Interviewer: A histidine on a target helix lies against several binder side chains at once. The target is the ribonuclease VapC from Microbacteriaceae, and the binder is a 94-residue minibinder.

Target: MATEHRRARYLIDNSVWARLSTDPEVVAALKAFVDFAAPDDVLICPPIAAEVGFGARTPAEHRALREHLSAFPECNEHPTADETMSIQTRLCEGGLLRAAGAMDTVIAAYAIKNEATLLHYDRDFEHIGSVEPQFRHEWIVPRGSLR

Starting binder: EIEELYERLERLNEVAQEILERLEGTDDPDVREWGRHLLNMNEIAAALNAKAIEAAIEASGENPEERRELLEELIRTNERIIREAREELERAER

Folding the sequences together gives this model.
């Protein structure tokens, strides 16, 4: 049996989506990601969708964001409370419980459960990755390269 | 039939792009920033969906119903995007 080719699944964190109006380097990096990384799937999960929608200031803006996000397939697998809290246990044991937000921990659990890599620009995910080896994540641009 | 759906999707993507570009060109700085946000999201989504359609075609077309369903869903999504963007543009240009 030859080695099995793994599907390249990704989640895109709101730290990336939220920068599409203000950070041309992030826009360029995301376009390059689409062209060169050639992911098999870019998924959406409930905590990311909620954070994207939280940026809306009017019902019309919220509807527009919902419609744009509906272009992405949803994660098929949902982590349990226990799976999510296991990540928090590892953070606690590493002295890092307050170094990553609860929502970011849920997002990491979705990435693990769906075998996806999270694209982000948020140090919280680096902290989670330092204690959770199953969590794959990538900075969309090098850390500290933006304001 | 599949070609007609693909051509319709391409036309809808072009209409959505045009409307979002007009939002980016309005006088209101908050509407311009929001329009830029949506325009960039739409471009990423369109590029990823084009790749998904190409992959479905290359999978031999042995599941043409799956390809048709994907195209129909994308068409519906773009129609809603266009409607919402037009409403916002009308508000901003008032």
């Amino acid at each position: 049996m030859a080695t099995e080719h793994r599907r390249a699944r990704y989640l895109i964190d709101n730290s990336v989506w939220a920068r599409l109006s203000t950070d041309p380097e992030v826009v360029a990096a995301l376009k390059a990601f689409v062209d060169f990384a050639a992911p098999d799937d870019v998924l959406i999960c409930p905590p990311i969708a909620a954070e994207v929608g939280f940026g809306a200031r009017t019902p019309a803006e919220h509807r527009a964001l919902r419609e744009h996000l509906s272009a992405f397939p949803e994660c098929n697998e949902h982590p349990t409370a226990d799976e999510t809290m296991s990540i928090q246990t590892r953070l606690c044991e590493g002295g890092l419980l307050r170094a990553a937000g609860a929502m970011d921990t849920v997002i990491a659990a979705y990435a693990i459960k769906n075998e996806a890599t999270l694209l982000h620009y948020d140090r919280d995910f680096e902290h989670i990755g330092s204690v959770e080896p199953q969590f794959r994540h990538e900075w969309i641009v090098p850390r500290g390269s933006l304001r | 039939e599949i070609e007609e759906l693909y051509e319709r999707l391409e036309r809808l993507n072009e209409v959505a792009q045009e409307i979002l570009e007009r939002l980016e060109g309005t006088d209101d700085p908050d509407v311009r920033e929001w329009g830029r946000h949506l325009l960039n999201m739409n471009e990423i989504a369109a590029a990823l969906n084009a790749k998904a359609i190409e992959a479905a075609i290359e999978a031999s077309g042995e599941n043409p119903e799956e390809r048709r369903e994907l195209l129909e869903e994308l068409i519906r999504t773009n129609e809603r995007i266009i409607r919402e963007a037009r409403e916002e543009l009308e508000r901003a240009e008032r």

How do they meet?

Designer: Mostly through the binder's second helix, whose L38, M41 and N42 touch that histidine, H68. All structures and binding effects here are model predictions, not experimental findings.

Interviewer: Binder L38 rests against target A64 and H68. Does L38S cost us binding?

Designer: Yes, predicted binding drops. Serine hydrogen-bonds to H68, but that probably cannot replace leucine's nonpolar packing.

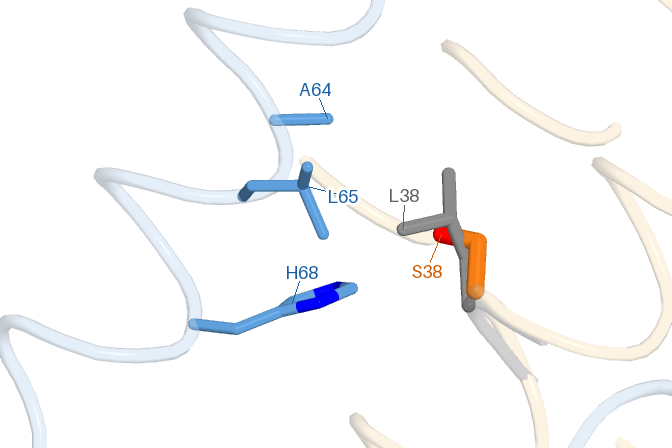
Binder L38S beside target A64, L65 and H68, with the old side chain gray, the new one orange and target residues blue. Throughout, dashed lines are the polar contacts of just the one model drawn; the discussion ignores those that don't recur across predictions.

Interviewer: Binder R36 touches target S21 and hydrogen-bonds to its backbone. Is R36S worse than the parent, our best design so far?

Designer: Yes, it is predicted to be worse, and its placement is uncertain. Serine may be too short to reach that loop.

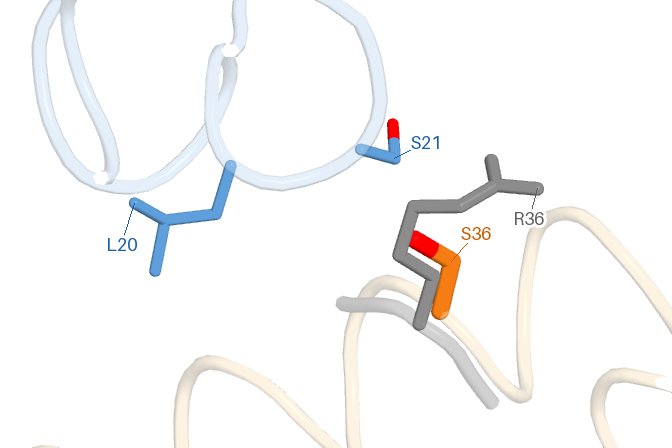
Binder R36S with target L20 and S21.

Interviewer: Binder H37 only grazes target W17, L20, S21 and L65, while A55 has no lasting contact. What should we expect from H37Y with A55E?

Designer: Likely improved binding, so both carry forward. Y37 packs against L20 and L65, while E55 sits near the target's similarly charged D40. The larger ring filling a nonpolar patch is the plausible gain, though neither substitution appears alone.

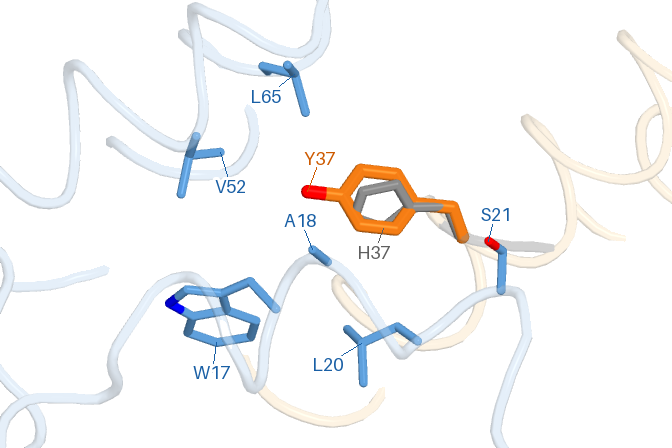
Binder H37Y among target W17, A18, L20, S21, V52 and L65.

Interviewer: Binder E43 forms a salt bridge with target K31, and I81 lies against target E67 and H68. With E43D and I81N, do we lose affinity?

Designer: Yes, predicted affinity falls sharply, and no reliable pose emerges. A shorter acid might miss K31, and asparagine gives up nonpolar surface, but the effects cannot be separated.

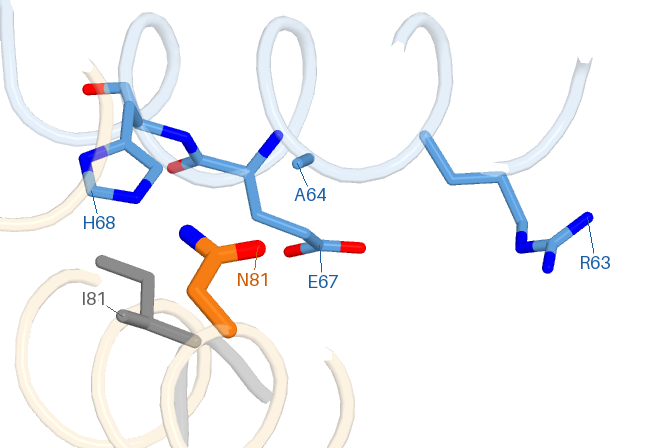
Binder I81N overlaid on the parent's pose, with target R63, A64, E67 and H68.

Interviewer: Binder N49 hydrogen-bonds to the backbone of target A71. Is the N49Y variant a poorer binder?

Designer: No, it is predicted to be about equivalent, so the parent stays. Tyrosine keeps the bond and packs on A71. The binder's first helix gains contact with target E67 while contacts with S21 are lost, perhaps an even trade.

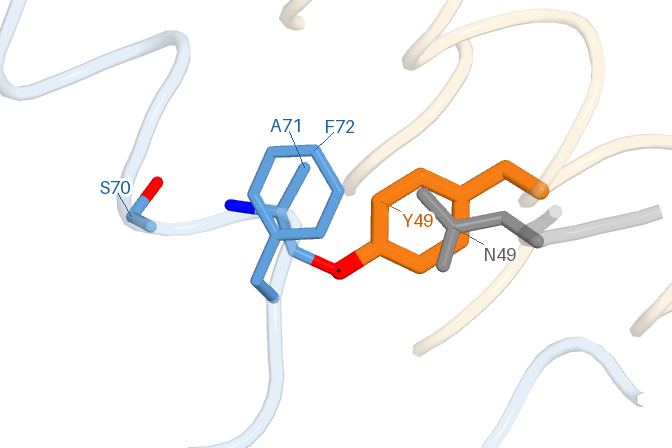
Binder N49Y near target S70, A71 and F72.

Interviewer: From the same contacts, N49 with A71 and I81 with E67 and H68, does N49R plus I81N cost anything?

Designer: Yes, computed binding weakens. R49 hydrogen-bonds to target S70 and the E67 backbone, and N81 to H68, but binder A45 loses target F72. The new bonds may not repay the lost packing, though neither substitution can be blamed individually.

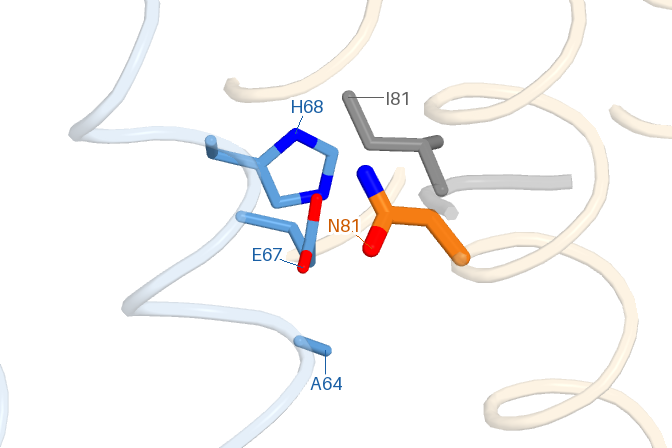
Binder I81N beside target A64, E67 and H68.

Interviewer: Binder L38 now touches target H68, and A45 touches target F72. Is L38M with A45F worse than the parent?

Designer: Yes, the prediction is worse. M38 contacts A64 instead, and F45 lies against H68 and F72, while binder N42 loses H68. The ring may crowd this spot, but methionine could equally be responsible.

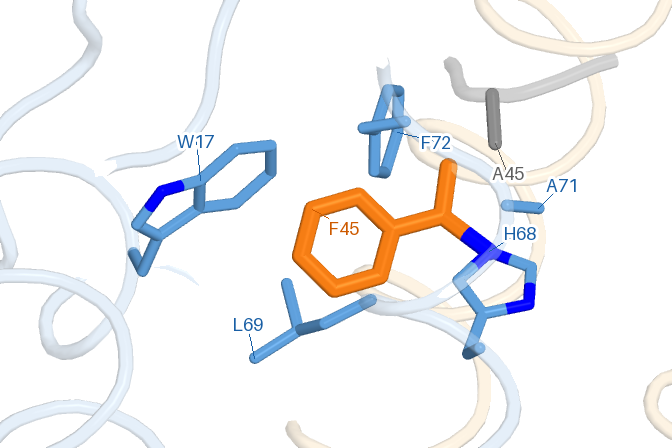
Binder A45F with target W17, H68, L69, A71 and F72.

Interviewer: Binder N40 hydrogen-bonds to the target's L20 backbone and packs against L20 and V27. What is expected of N40R?

Designer: Binding is likely much impaired. Arginine keeps those contacts, so they don't explain the drop. Binder E33 loses target S21 and I44 loses V34, hinting that the longer side chain unsettles its neighbors.

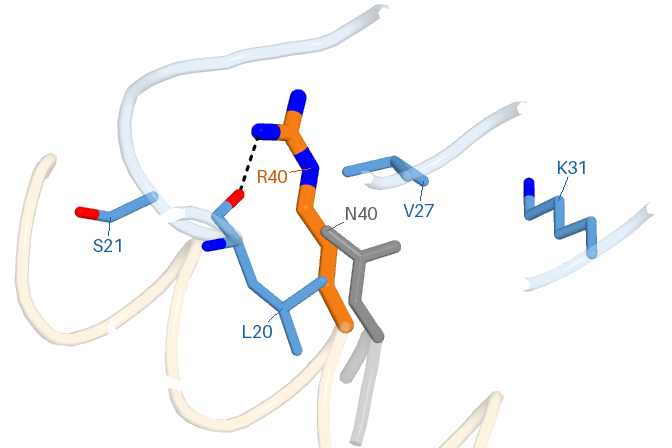
Binder N40R among target L20, S21, V27 and K31.

Interviewer: If N49S replaces the asparagine bonded to target A71, do we lose affinity?

Designer: No, we gain predicted affinity, and this becomes the parent. Serine scarcely reaches A71, but the binder shifts. Its first helix brings R8 onto target A71, L12 onto H68 and V15 onto E67, while hydrogen bonds to S21 go. A small residue may let that helix settle closer.

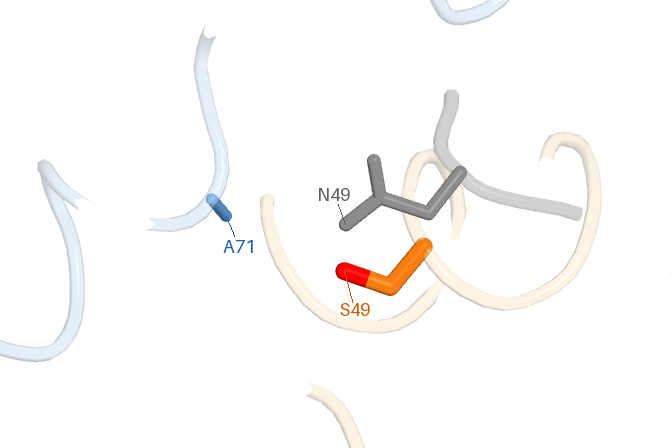
Binder N49S next to target A71.

Interviewer: Binder W34 packs against target E61. Is the W34R variant a poorer binder?

Designer: No, it is predicted to be a far better one, and we keep it. Arginine forms a salt bridge with E61 and hydrogen-bonds to the target's G55 backbone. It also lies against target R57 despite their shared charge. These polar partners seem to suit a long, positive side chain better than a ring.

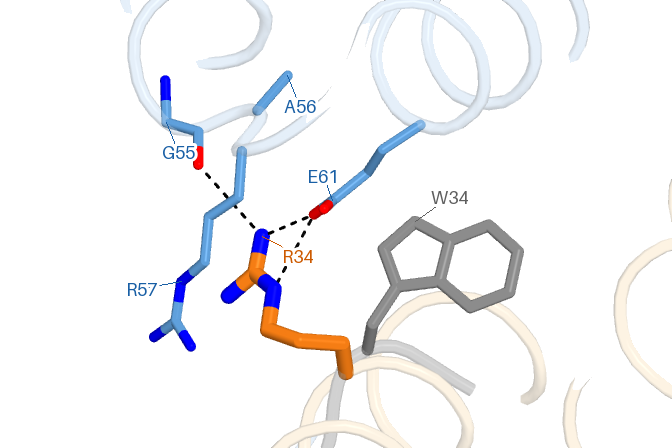
Binder W34R with target G55, A56, R57 and E61.

Interviewer: In this parent, binder L38 contacts target E61, L65 and H68. Does L38S cost binding here?

Designer: Yes, the predicted loss is large. Serine only brushes H68, presumably leaving a gap where leucine fitted.

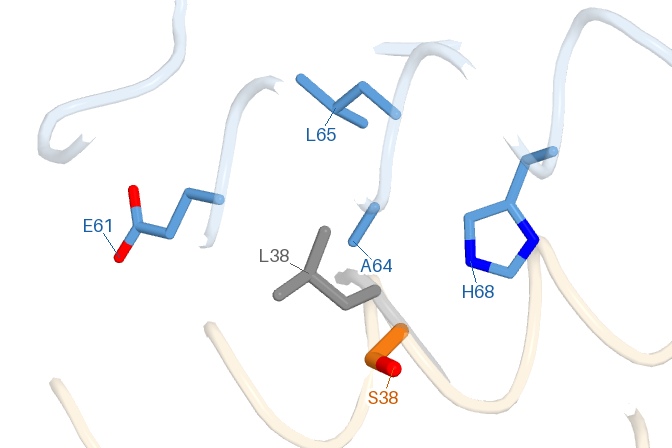
Binder L38S with target E61, A64, L65 and H68.

Interviewer: Binder L48 nestles among target V34, P39, V42 and F72. Is L48E worse than the parent?

Designer: Yes, far worse in the prediction, with no dependable pose. Burying a charge among those nonpolar residues would probably be costly.

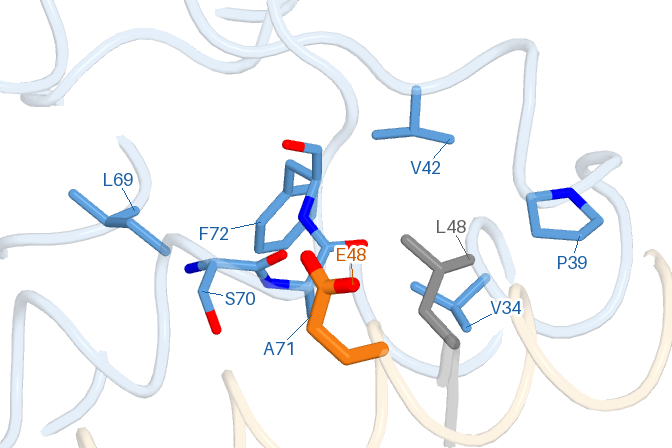
Binder L48E overlaid on the parent's pose, with target V34, P39, V42, L69, S70, A71 and F72.

Interviewer: Binder N42 touches target H68 and hydrogen-bonds to it. What is the outlook for N42R?

Designer: Likely impaired binding. Arginine still touches H68 but loses the hydrogen bond, which the short amide seems better placed to make.

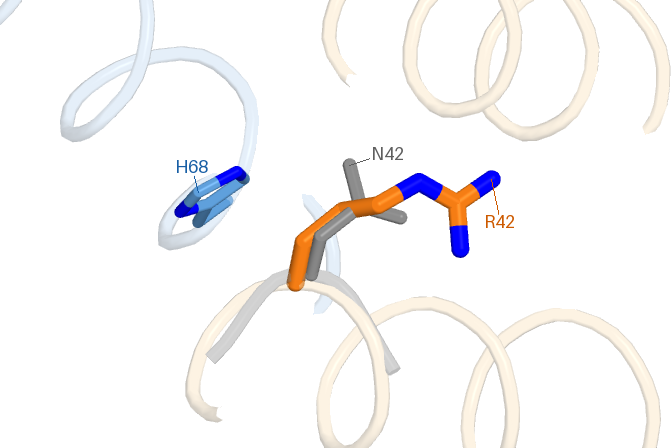
Binder N42R beside target H68.

Interviewer: Binder R34 pairs with target E61, bonds to the G55 backbone and lies against R57. With R34D, do we lose affinity?

Designer: Yes, modelled affinity falls steeply. Aspartate forms a salt bridge with R57, but faces E61's negative charge and loses G55. Binder R8 also leaves target S70 and A71. Matching E61 and G55 apparently matters more than matching R57.

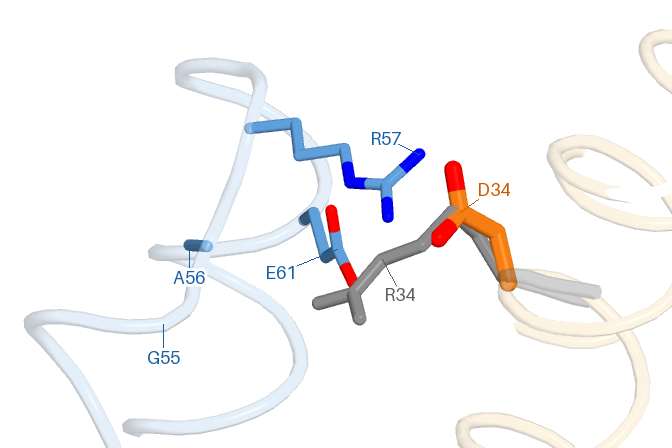
Binder R34D with target G55, A56, R57 and E61.

Interviewer: Binder R8 packs against target S70 and A71 and hydrogen-bonds to the S70 backbone. Is the R8Y variant a poorer binder?

Designer: Yes, it is predicted to be much poorer. Tyrosine retains only A71, while binder L12 loses target E67 and M41 loses L69. Arginine's bond probably helps hold the first helix in place.

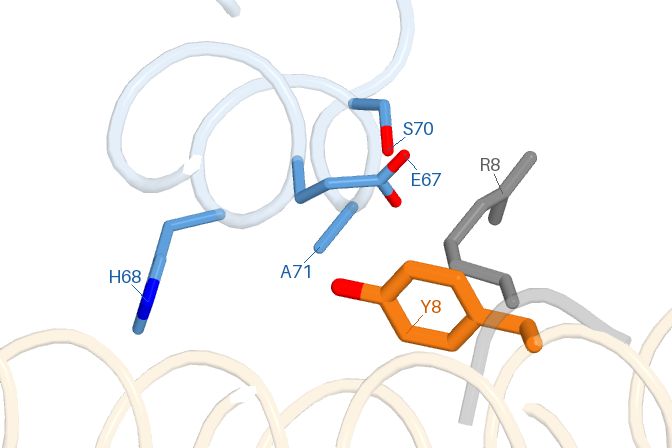
Binder R8Y near target E67, H68, S70 and A71.

Interviewer: Which design is best overall?

Designer: The one carrying W34R, H37Y, N49S and A55E. It is predicted to bind far better than the start, with a confidently modelled interface.

Final binder: EIEELYERLERLNEVAQEILERLEGTDDPDVRERGRYLLNMNEIAAALSAKAIEEAIEASGENPEERRELLEELIRTNERIIREAREELERAER

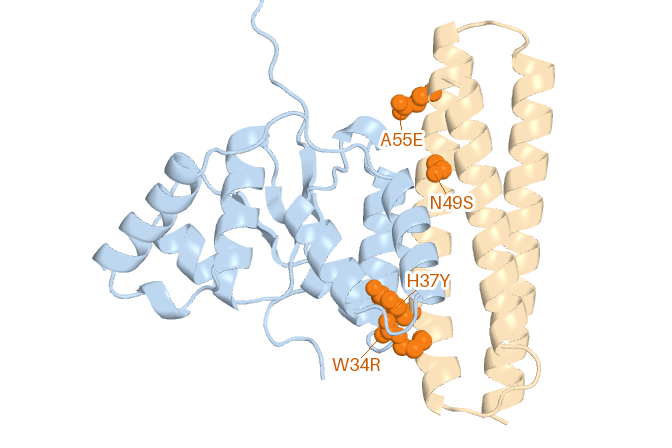
The final complex, with the target pale blue, the binder pale orange and side chains that differ from the start as orange spheres.

Interviewer: What does this target want from a binder?

Designer: The predictions favor nonpolar packing along the second helix: leucine at 38 against target L65 and H68, and leucine at 48 in the V34, P39, V42 and F72 pocket. Binder M41 and I44 lie between them, unvaried, and tyrosine at 37 probably helps.

Around that core, they favor arginine at binder position 34 for target E61 and G55, at 8 for S70, and at 36 near S21. Asparagine suits 40 and 42, facing L20 and H68, and a small serine suits 49. E43's salt bridge to target K31 looks worth keeping, though it changes only within a pair.

They disfavor serine at 36 or 38, an acid at 34 or 48, arginine at 40 or 42, and tyrosine at 8. Added hydrogen bonds do not guarantee better predicted binding, especially when packing is given up for them.